# Shaping a minibinder against the membrane protein YfbV

The landmark of this site on the UPF0208 membrane protein YfbV was a phenylalanine on one target helix, surrounded by side chains from the first two helices of a 70-residue minibinder.

Target sequence: MSTPDNRSVNFFSLFRRGQHYSKTWPLEKRLAPVFVENRVIKMTRYAIRFMPPIAVFTLCWQIALGGQLGPAVATALFALSLPMQGLWWLGKRSVTPLPPAILNWFYEVRGKLQESGQVLAPVEGKPDYQALADTLKRAFKQLDKTFLDDL

Starting binder: FFFFRKFFLKLYRRLSGGDSPSQRFQDRIFLFLLSVQVDFDEVYGEGPDEDERAGSPEGQRHLRRILREL

Predicted structure:
Amino acid sequence: MSTPDNRSVNFFSLFRRGQHYSKTWPLEKRLAPVFVENRVIKMTRYAIRFMPPIAVFTLCWQIALGGQLGPAVATALFALSLPMQGLWWLGKRSVTPLPPAILNWFYEVRGKLQESGQVLAPVEGKPDYQALADTLKRAFKQLDKTFLDDL
Amino acid sequence: FFFFRKFFLKLYRRLSGGDSPSQRFQDRIFLFLLSVQVDFDEVYGEGPDEDERAGSPEGQRHLRRILREL
């Protein structure tokens, strides 16, 4: 009989994948009506920036006033859980296969990039949201470069 | 799923006691975090609908418009 403890490794990798995915996904207004990623990434970035100070402040506040630490600890843990939830969601999202409507569009975007002369790595297996994010990042980066060249 | 919302509310209620100025301030911070969690849960709930949005006539027109701009 075994008692393996494998869950910590999988959860840790999801946070790293979530961070990578949030930096890869282009925050373009055009993507927002179809893709929820823009909103999740922005709310996660705000949580990463603001929730740790709130957690520290609530603990320091109760320590300084001699109040009860129980509620402060609960509040601090809650505050820290908010950015972790966002990164976990993004990590799980990044490895999720693309649904059919988006999958077709993904290949059309890749075709557009190949027509413009970009060399793209072959897609092996089912592409996921990370593959979409990589492709979109290249596409919008190329669009920005073209605009600058026109000046 | 609002597991985190229920869990932290239950934990906070179990640990809370008294009615002091510091506890009332702590309550306000906790309520703010609950409101943030509710907003997060709403956004997370939109994720599963993407195939329907992308597959709709409006979604397809929008995706094609983005493709044309690229």

That phenylalanine was target F78. The structures here were modelled, so read every effect on binding as a prediction, not a measurement. All swaps were in the binder, and each mutant was compared with the reference, meaning the best design up to that point.

## Mutant 1: Q23M, V43A

Binder Q23 grazed target Q62 and P71, while V43 rested on target R39 and M43. The computed result was essentially unaltered binding, and neither swap was kept.

M23 settled against target Q68 and P71, and A43 retained only target R39. A small gain may have offset a small loss.

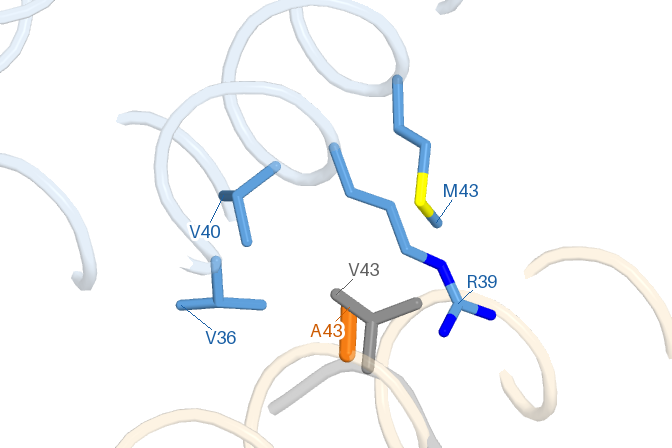
V43A beside target R39 and M43, with the old side chain gray, the new one orange and target residues blue. Dashes in these pictures mark polar contacts in a single prediction; the text counts only contacts that most of the models share.

## Mutant 2: F8N, F25Y, V43A, L63Y

F8 covered target L77, F78 and S81, and F25 met target F57 and W61. V43 touched target R39 and M43, and L63 target V34, F35 and W105. Predicted binding after these swaps was weaker.

Both tyrosines preserved the old contacts, with Y63 adding target I102, but N8 held only target F78 and A43 only target R39. Putting a small polar residue on a greasy surface at position 8 was the likeliest cost.

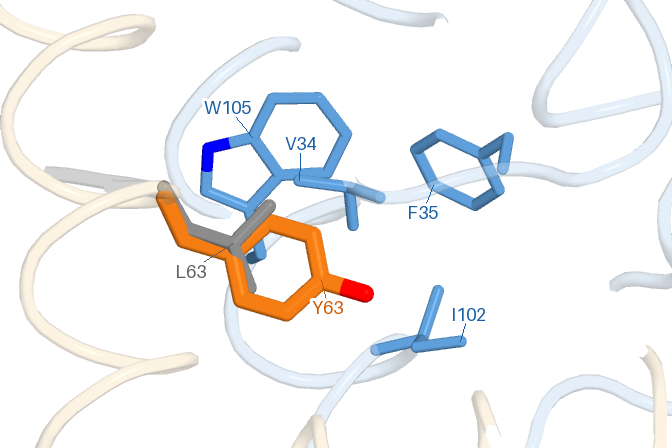
L63Y among target V34, F35, I102 and W105.

## Mutant 3: F1L, E69H

F1 had no steady partner, and E69 formed a salt bridge with target R30. With these swaps, the reference was expected to be outperformed, so this mutant replaced it.

L1 also stayed off the target, and H69 merely brushed target R30 and L143. The contacts did not explain the gain.

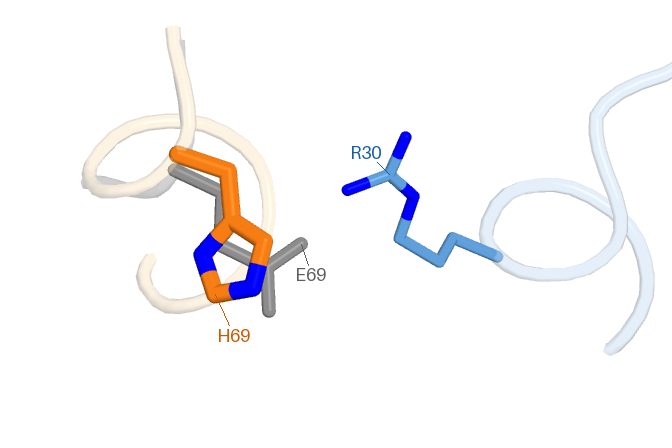
E69H next to target R30.

## Mutant 4: Q26T, I29Y

Q26 hydrogen-bonded to target T58, Q62 and T75 while lying against P71 and A72. Binder I29 touched target F57 and T75. In this variant, the binder's modelled hold was weaker.

T26 kept just the bond to target Q62 and the contact with P71, and Y29 lost target T75. Threonine was probably too short to span this polar pocket, though either swap could have contributed.

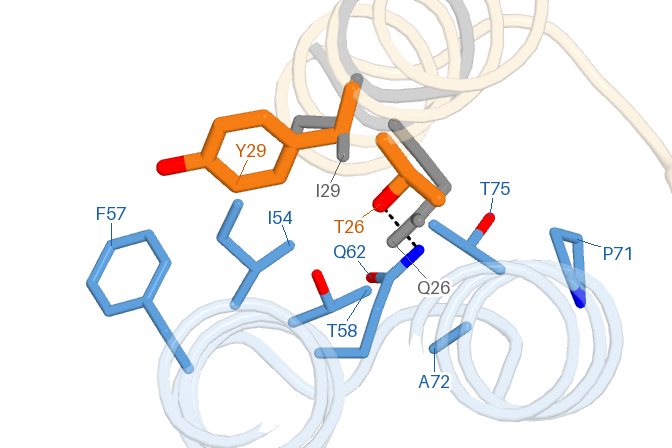
Q26T and I29Y with target F57, T58, Q62 and T75.

## Mutant 5: G18F, Y44F

G18 skimmed target Q68. Y44 leaned on target M43 and W89 and hydrogen-bonded to the backbone of G86. The prediction was no real difference, so the reference stood.

F18 made a backbone hydrogen bond to target Q68, and F44 lay against target Q85, G86 and W89. The tyrosine hydroxyl seemed dispensable as long as a ring remained.

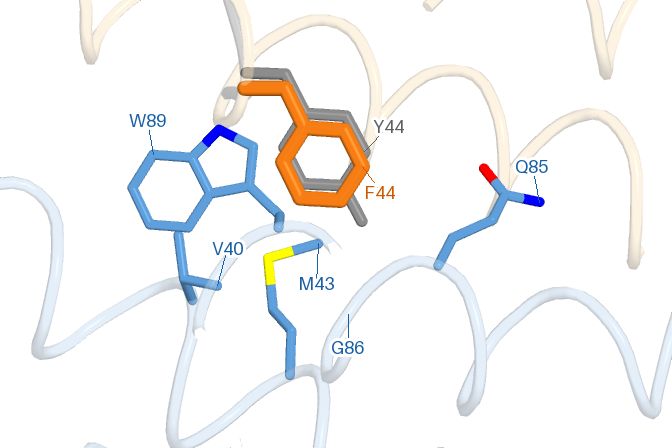
Y44F near target M43, Q85, G86 and W89.

## Mutant 6: Y12V, L15R, Q26M

Y12 sat on target P71 and L15 on target G70, while Q26 bonded to target T58, Q62 and T75. The expected effect on affinity was severely detrimental.

M26 occupied the same pocket without the hydrogen bonds. V12 lost contact, R15 only grazed target P71, and binder F8 came off target L77 and F78. Both unsatisfied polar groups and a loosened first helix were plausible causes.

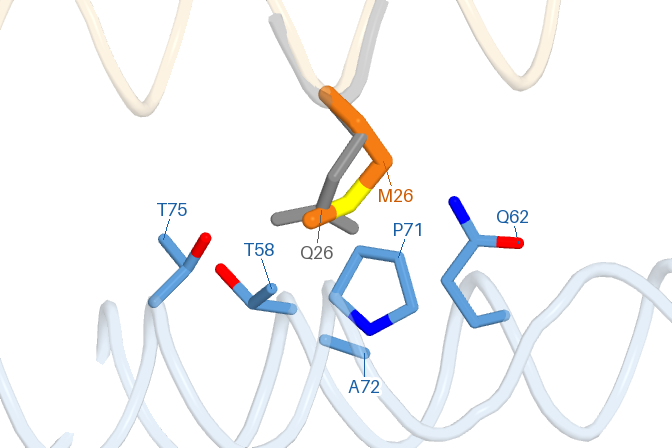
Q26M among target T58, Q62, P71, A72 and T75.

## Mutant 7: Q23T, F30Y, Y44A, E46K

Q23 lightly touched target Q68 and P71, and F30 met target F78. Y44 engaged target M43, G86 and W89, and E46 paired with target R39. Binding was computed to be far weaker.

T23 stayed marginal and Y30 kept target F78. A44, however, reached only target W89, and K46 had no steady partner. Losing the ring and placing a positive charge near an arginine probably did the damage, although neither was tested alone.

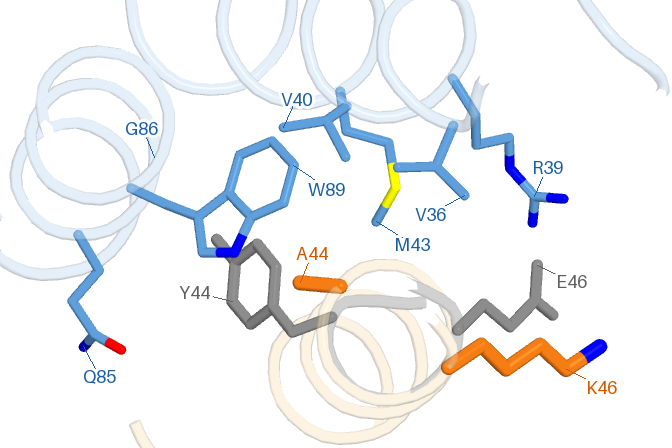
Y44A and E46K with target R39, M43 and W89.

## Mutant 8: F40M, Y44F, L67F

F40 contacted target M43, A47 and L82, Y44 target M43, G86 and W89, and L67 target E108, V109 and K112. Modelled binding afterward was about the same, and the swaps were dropped.

M40 retained target M43 and L82, while F44 met target V40, Q85, G86 and W89. F67 added a backbone hydrogen bond to target K112. These positions apparently accepted some exchange between large hydrophobic side chains.

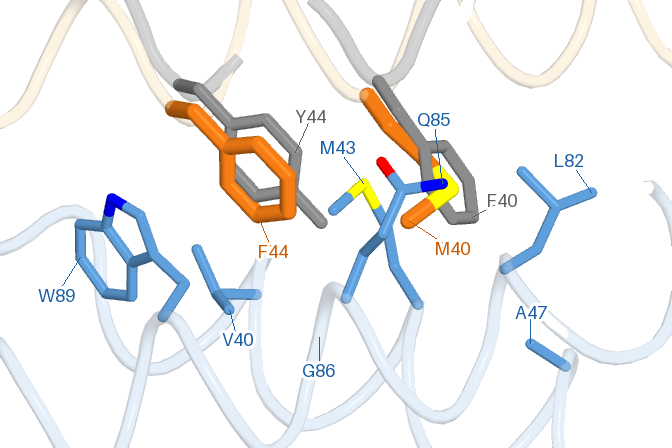
Y44F and F40M against target V40, M43, L82 and W89.

## Mutant 9: L31D, L67Y

Binder L31 made no lasting target contact, and L67 lay along target E108, V109 and K112. This mutant was predicted only to match the reference, which stayed.

D31 remained outside the interface. Y67 kept leucine's partners and formed a backbone hydrogen bond to target K112, suggesting that a ring fitted there without offering much.

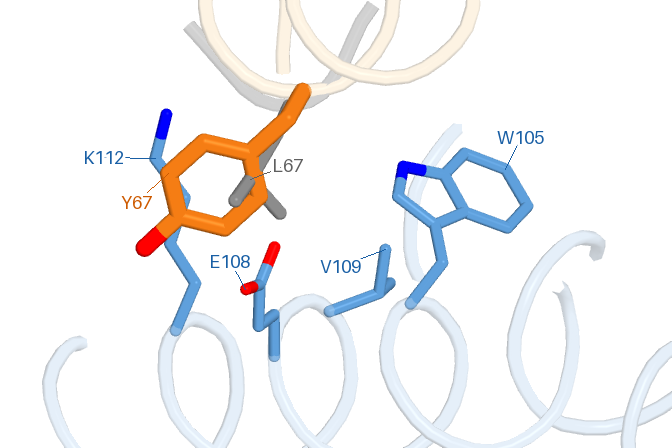
L67Y beside target W105, E108, V109 and K112.

## Mutant 10: Y44F, G47A, E50L, L67Y

Y44 still engaged target M43, G86 and W89, L67 target E108, V109 and K112, and G47 hardly reached target V36 and R93. E50 touched target F35 and I102 and bonded to R93 and Y129, but sat near the like charge of target E37. This variant's predicted hold was stronger, and it became the reference.

L50 spread over target V34, F35 and V36, binder A47 met target V36, and binder D51 took over the salt bridge to target R93. F44 and Y67 sat much as in earlier neutral mutants, which pointed toward positions 47 and 50. Leucine probably relieved repulsion while covering a nonpolar patch, and alanine may have steadied the helix.

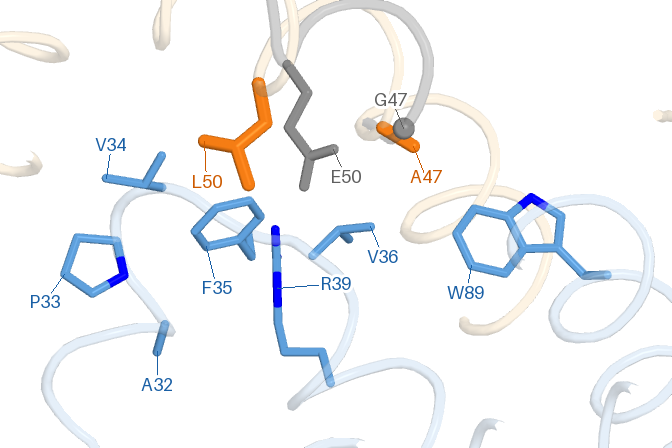
E50L and G47A at target V34, F35 and V36.

## Mutant 11: D39E, G45D, H69A

D39 and G45 lacked steady partners, whereas H69 hydrogen-bonded to target R30 and touched L143. No appreciable effect on affinity was expected, and nothing was carried forward.

E39 grazed target M43, D45 stayed free, and A69 scarcely reached target R30 and L143. The histidine's contacts seemed to be worth little.

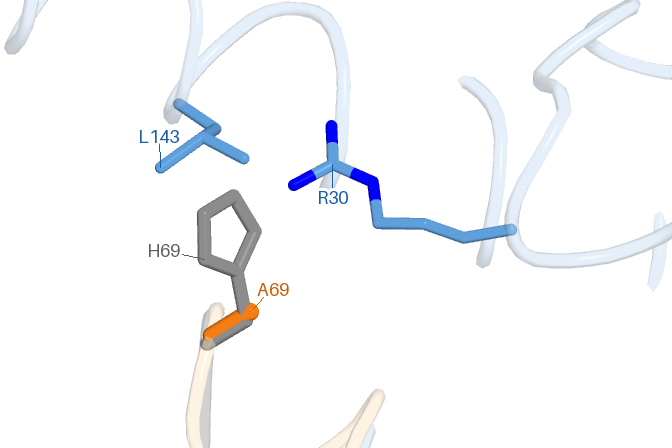
H69A near target R30 and L143.

## Mutant 12: L15P, F44I, A47M

L15 rested on target G70, F44 on target V40, M43, Q85 and W89, and binder A47 on target V36. The computation gave weaker binding.

P15 shifted to target Q68 and I44 kept only target W89, which M47 now touched too. Isoleucine likely could not replace the ring's broad surface, and proline may have distorted the first helix.

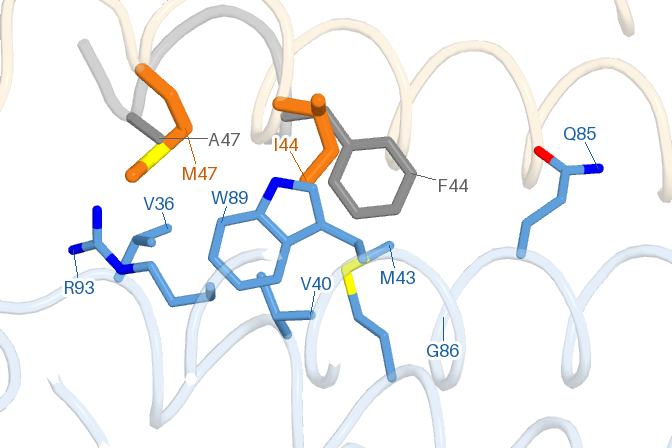
F44I and A47M with target V36, V40, M43 and W89.

## Mutant 13: F8L, F25W, Q60N, L63R

F8 lay over target L77, F78 and S81, and F25 against target F57 and W61. Q60 brushed target A101, and L63 nestled among target V34, F35 and W105. Predicted binding after the swaps was much weaker.

L8 held only target F78, W25 just grazed target W61, and N60 lost contact. R63 touched target A101 and W105 but left V34 and F35. Thinner hydrophobic packing on all three helices probably added up.

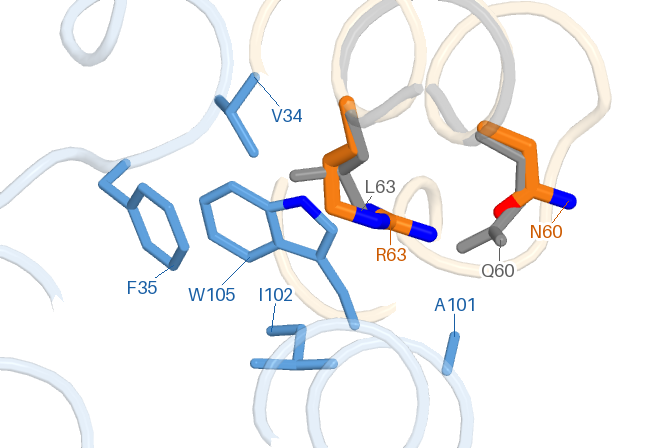
L63R and Q60N near target V34, F35, A101 and W105.

## Mutant 14: Q37Y, F40I

Q37 pressed on target F78 and L82 and hydrogen-bonded to Q85, while F40 touched target M43 and L82. The reference was expected to remain the better binder.

Both replacements kept those neighbors, but Y37 no longer bonded to target Q85. That loss may have mattered, as may fitting a bulky ring and a branched side chain onto adjacent helical turns.

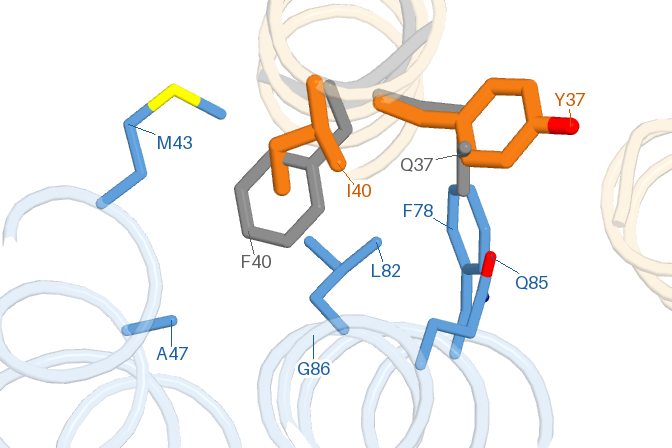
Q37Y and F40I facing target M43, F78, L82 and Q85.

## Mutant 15: L15M, F32I

L15 contacted target G70, and F32 skimmed target M51 and I54. The variant's modelled hold was practically unchanged, so it was set aside.

M15 reached target G70 and P71, while I32 had no steady contact. These looked like conservative changes at the rim of the interface.

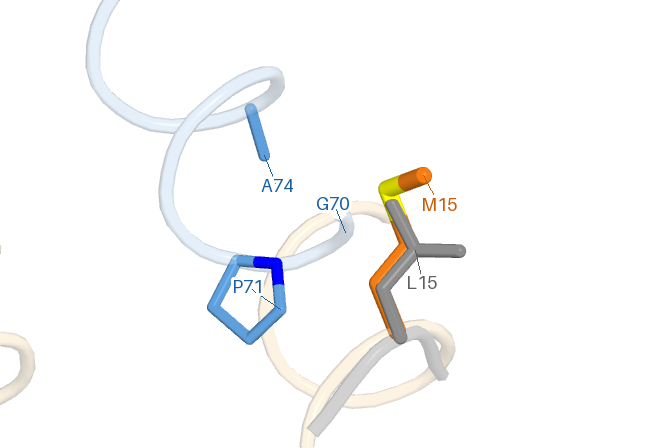
L15M by target G70, P71 and A74.

## Mutant 16: L1P, S22A, H69A

L1 was off the target, S22 bonded through its backbone to target Q62, and H69 engaged target R30 and L143. The predicted call was better, making this the new reference.

P1 stayed free, A22 kept the backbone bond, and A69 made only glancing contact. Binder L15 gained target P71, but the contacts offered no clear explanation. Since H69A had appeared in a neutral mutant, the other swaps seemed likelier contributors, perhaps through alanine's helix preference at 22.

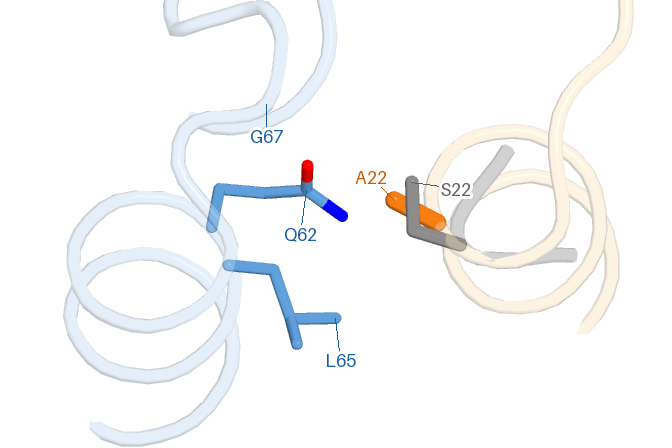
S22A beside target Q62, L65 and G67.

## Mutant 17: Y12T, A47F, L50K, Y67K

Y12 touched target P71, binder A47 target V36, L50 target V34 through V36, and Y67 target E108, V109 and K112. The computed effect on affinity was strongly detrimental.

T12 lost contact, and binder F8 left target L77 and F78, as in mutant 6. F47 moved to target W89 and R93. K50 bonded to the backbone of target A32 and P33, and K67 gained a salt bridge to target E108 but lost V109. The new polar contacts apparently could not repay the lost packing.

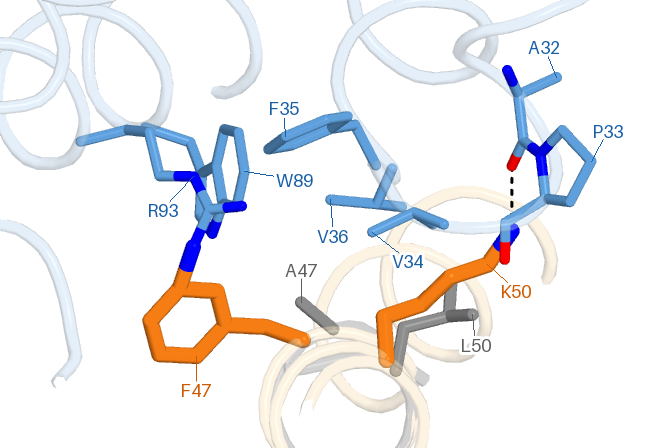
L50K and A47F with target P33, V34, F35, W89 and R93.

## Mutant 18: A22M, L33A, Q60E

A22 bonded to target Q62, and Q60 to the backbone of target A101. L33 sat among target M51, T75, F78 and A79. Binding was computed to be about unaltered, leaving the reference in place.

A33 kept only target F78 and E60 lost contact, but M22 found target W61 and L65. Binder F30 and F32 picked up target T75 and M51 respectively, perhaps compensating for the missing leucine.

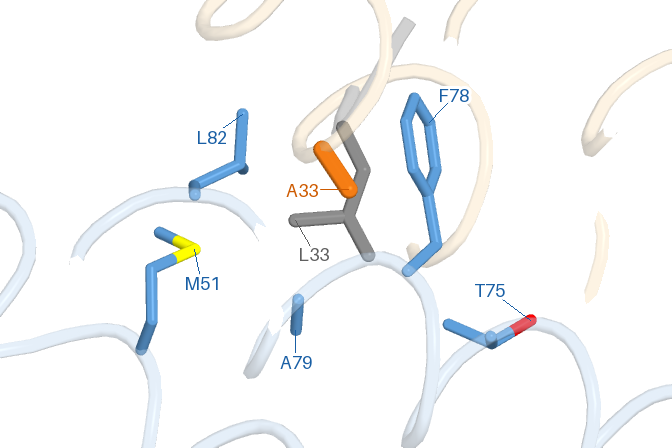
L33A among target M51, T75, F78 and A79.

## What the predictions favored

The best design was mutant 16, which built on mutants 3 and 10 and differed from the start by F1P, S22A, Y44F, G47A, E50L, L67Y and E69A. It was predicted to bind far better than the start, with a confidently modelled interface.

Final binder: PFFFRKFFLKLYRRLSGGDSPAQRFQDRIFLFLLSVQVDFDEVFGEAPDLDERAGSPEGQRHLRRIYRAL

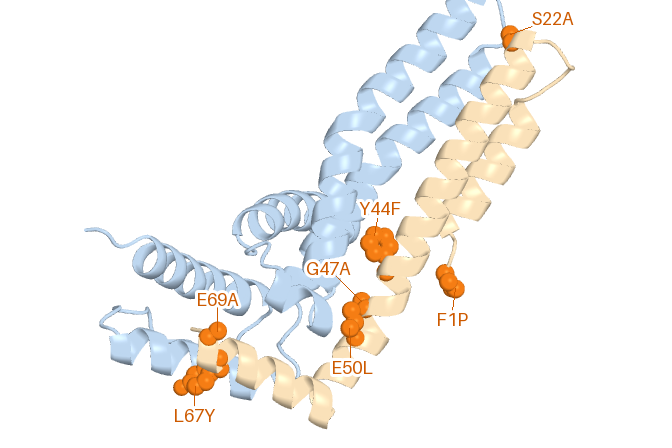
The final complex, with the target pale blue, the binder pale orange and side chains that differ from the start as orange spheres.

Because swaps always came in groups, the preferences at single positions remained inferences. The predictions favored a long hydrophobic face, with aromatic rings at binder position 8 against target F78, at 12 against target P71, and at 44 against target W89. They also favored leucines at 50 and 63 around target V34 and F35, and a small alanine at 47.

The favored polar residues had specific partners: glutamine at 26 for target T58, Q62 and T75, glutamine at 37 for target Q85, and an acid at 46 for target R39. Position 67 accepted leucine or a ring, and 69 needed no salt bridge.

The changes to avoid, going by the mutants predicted to bind more weakly, were removing the rings at 8, 12 or 44, replacing either glutamine, and introducing positive charge at 15, 46, 50, 63 or 67.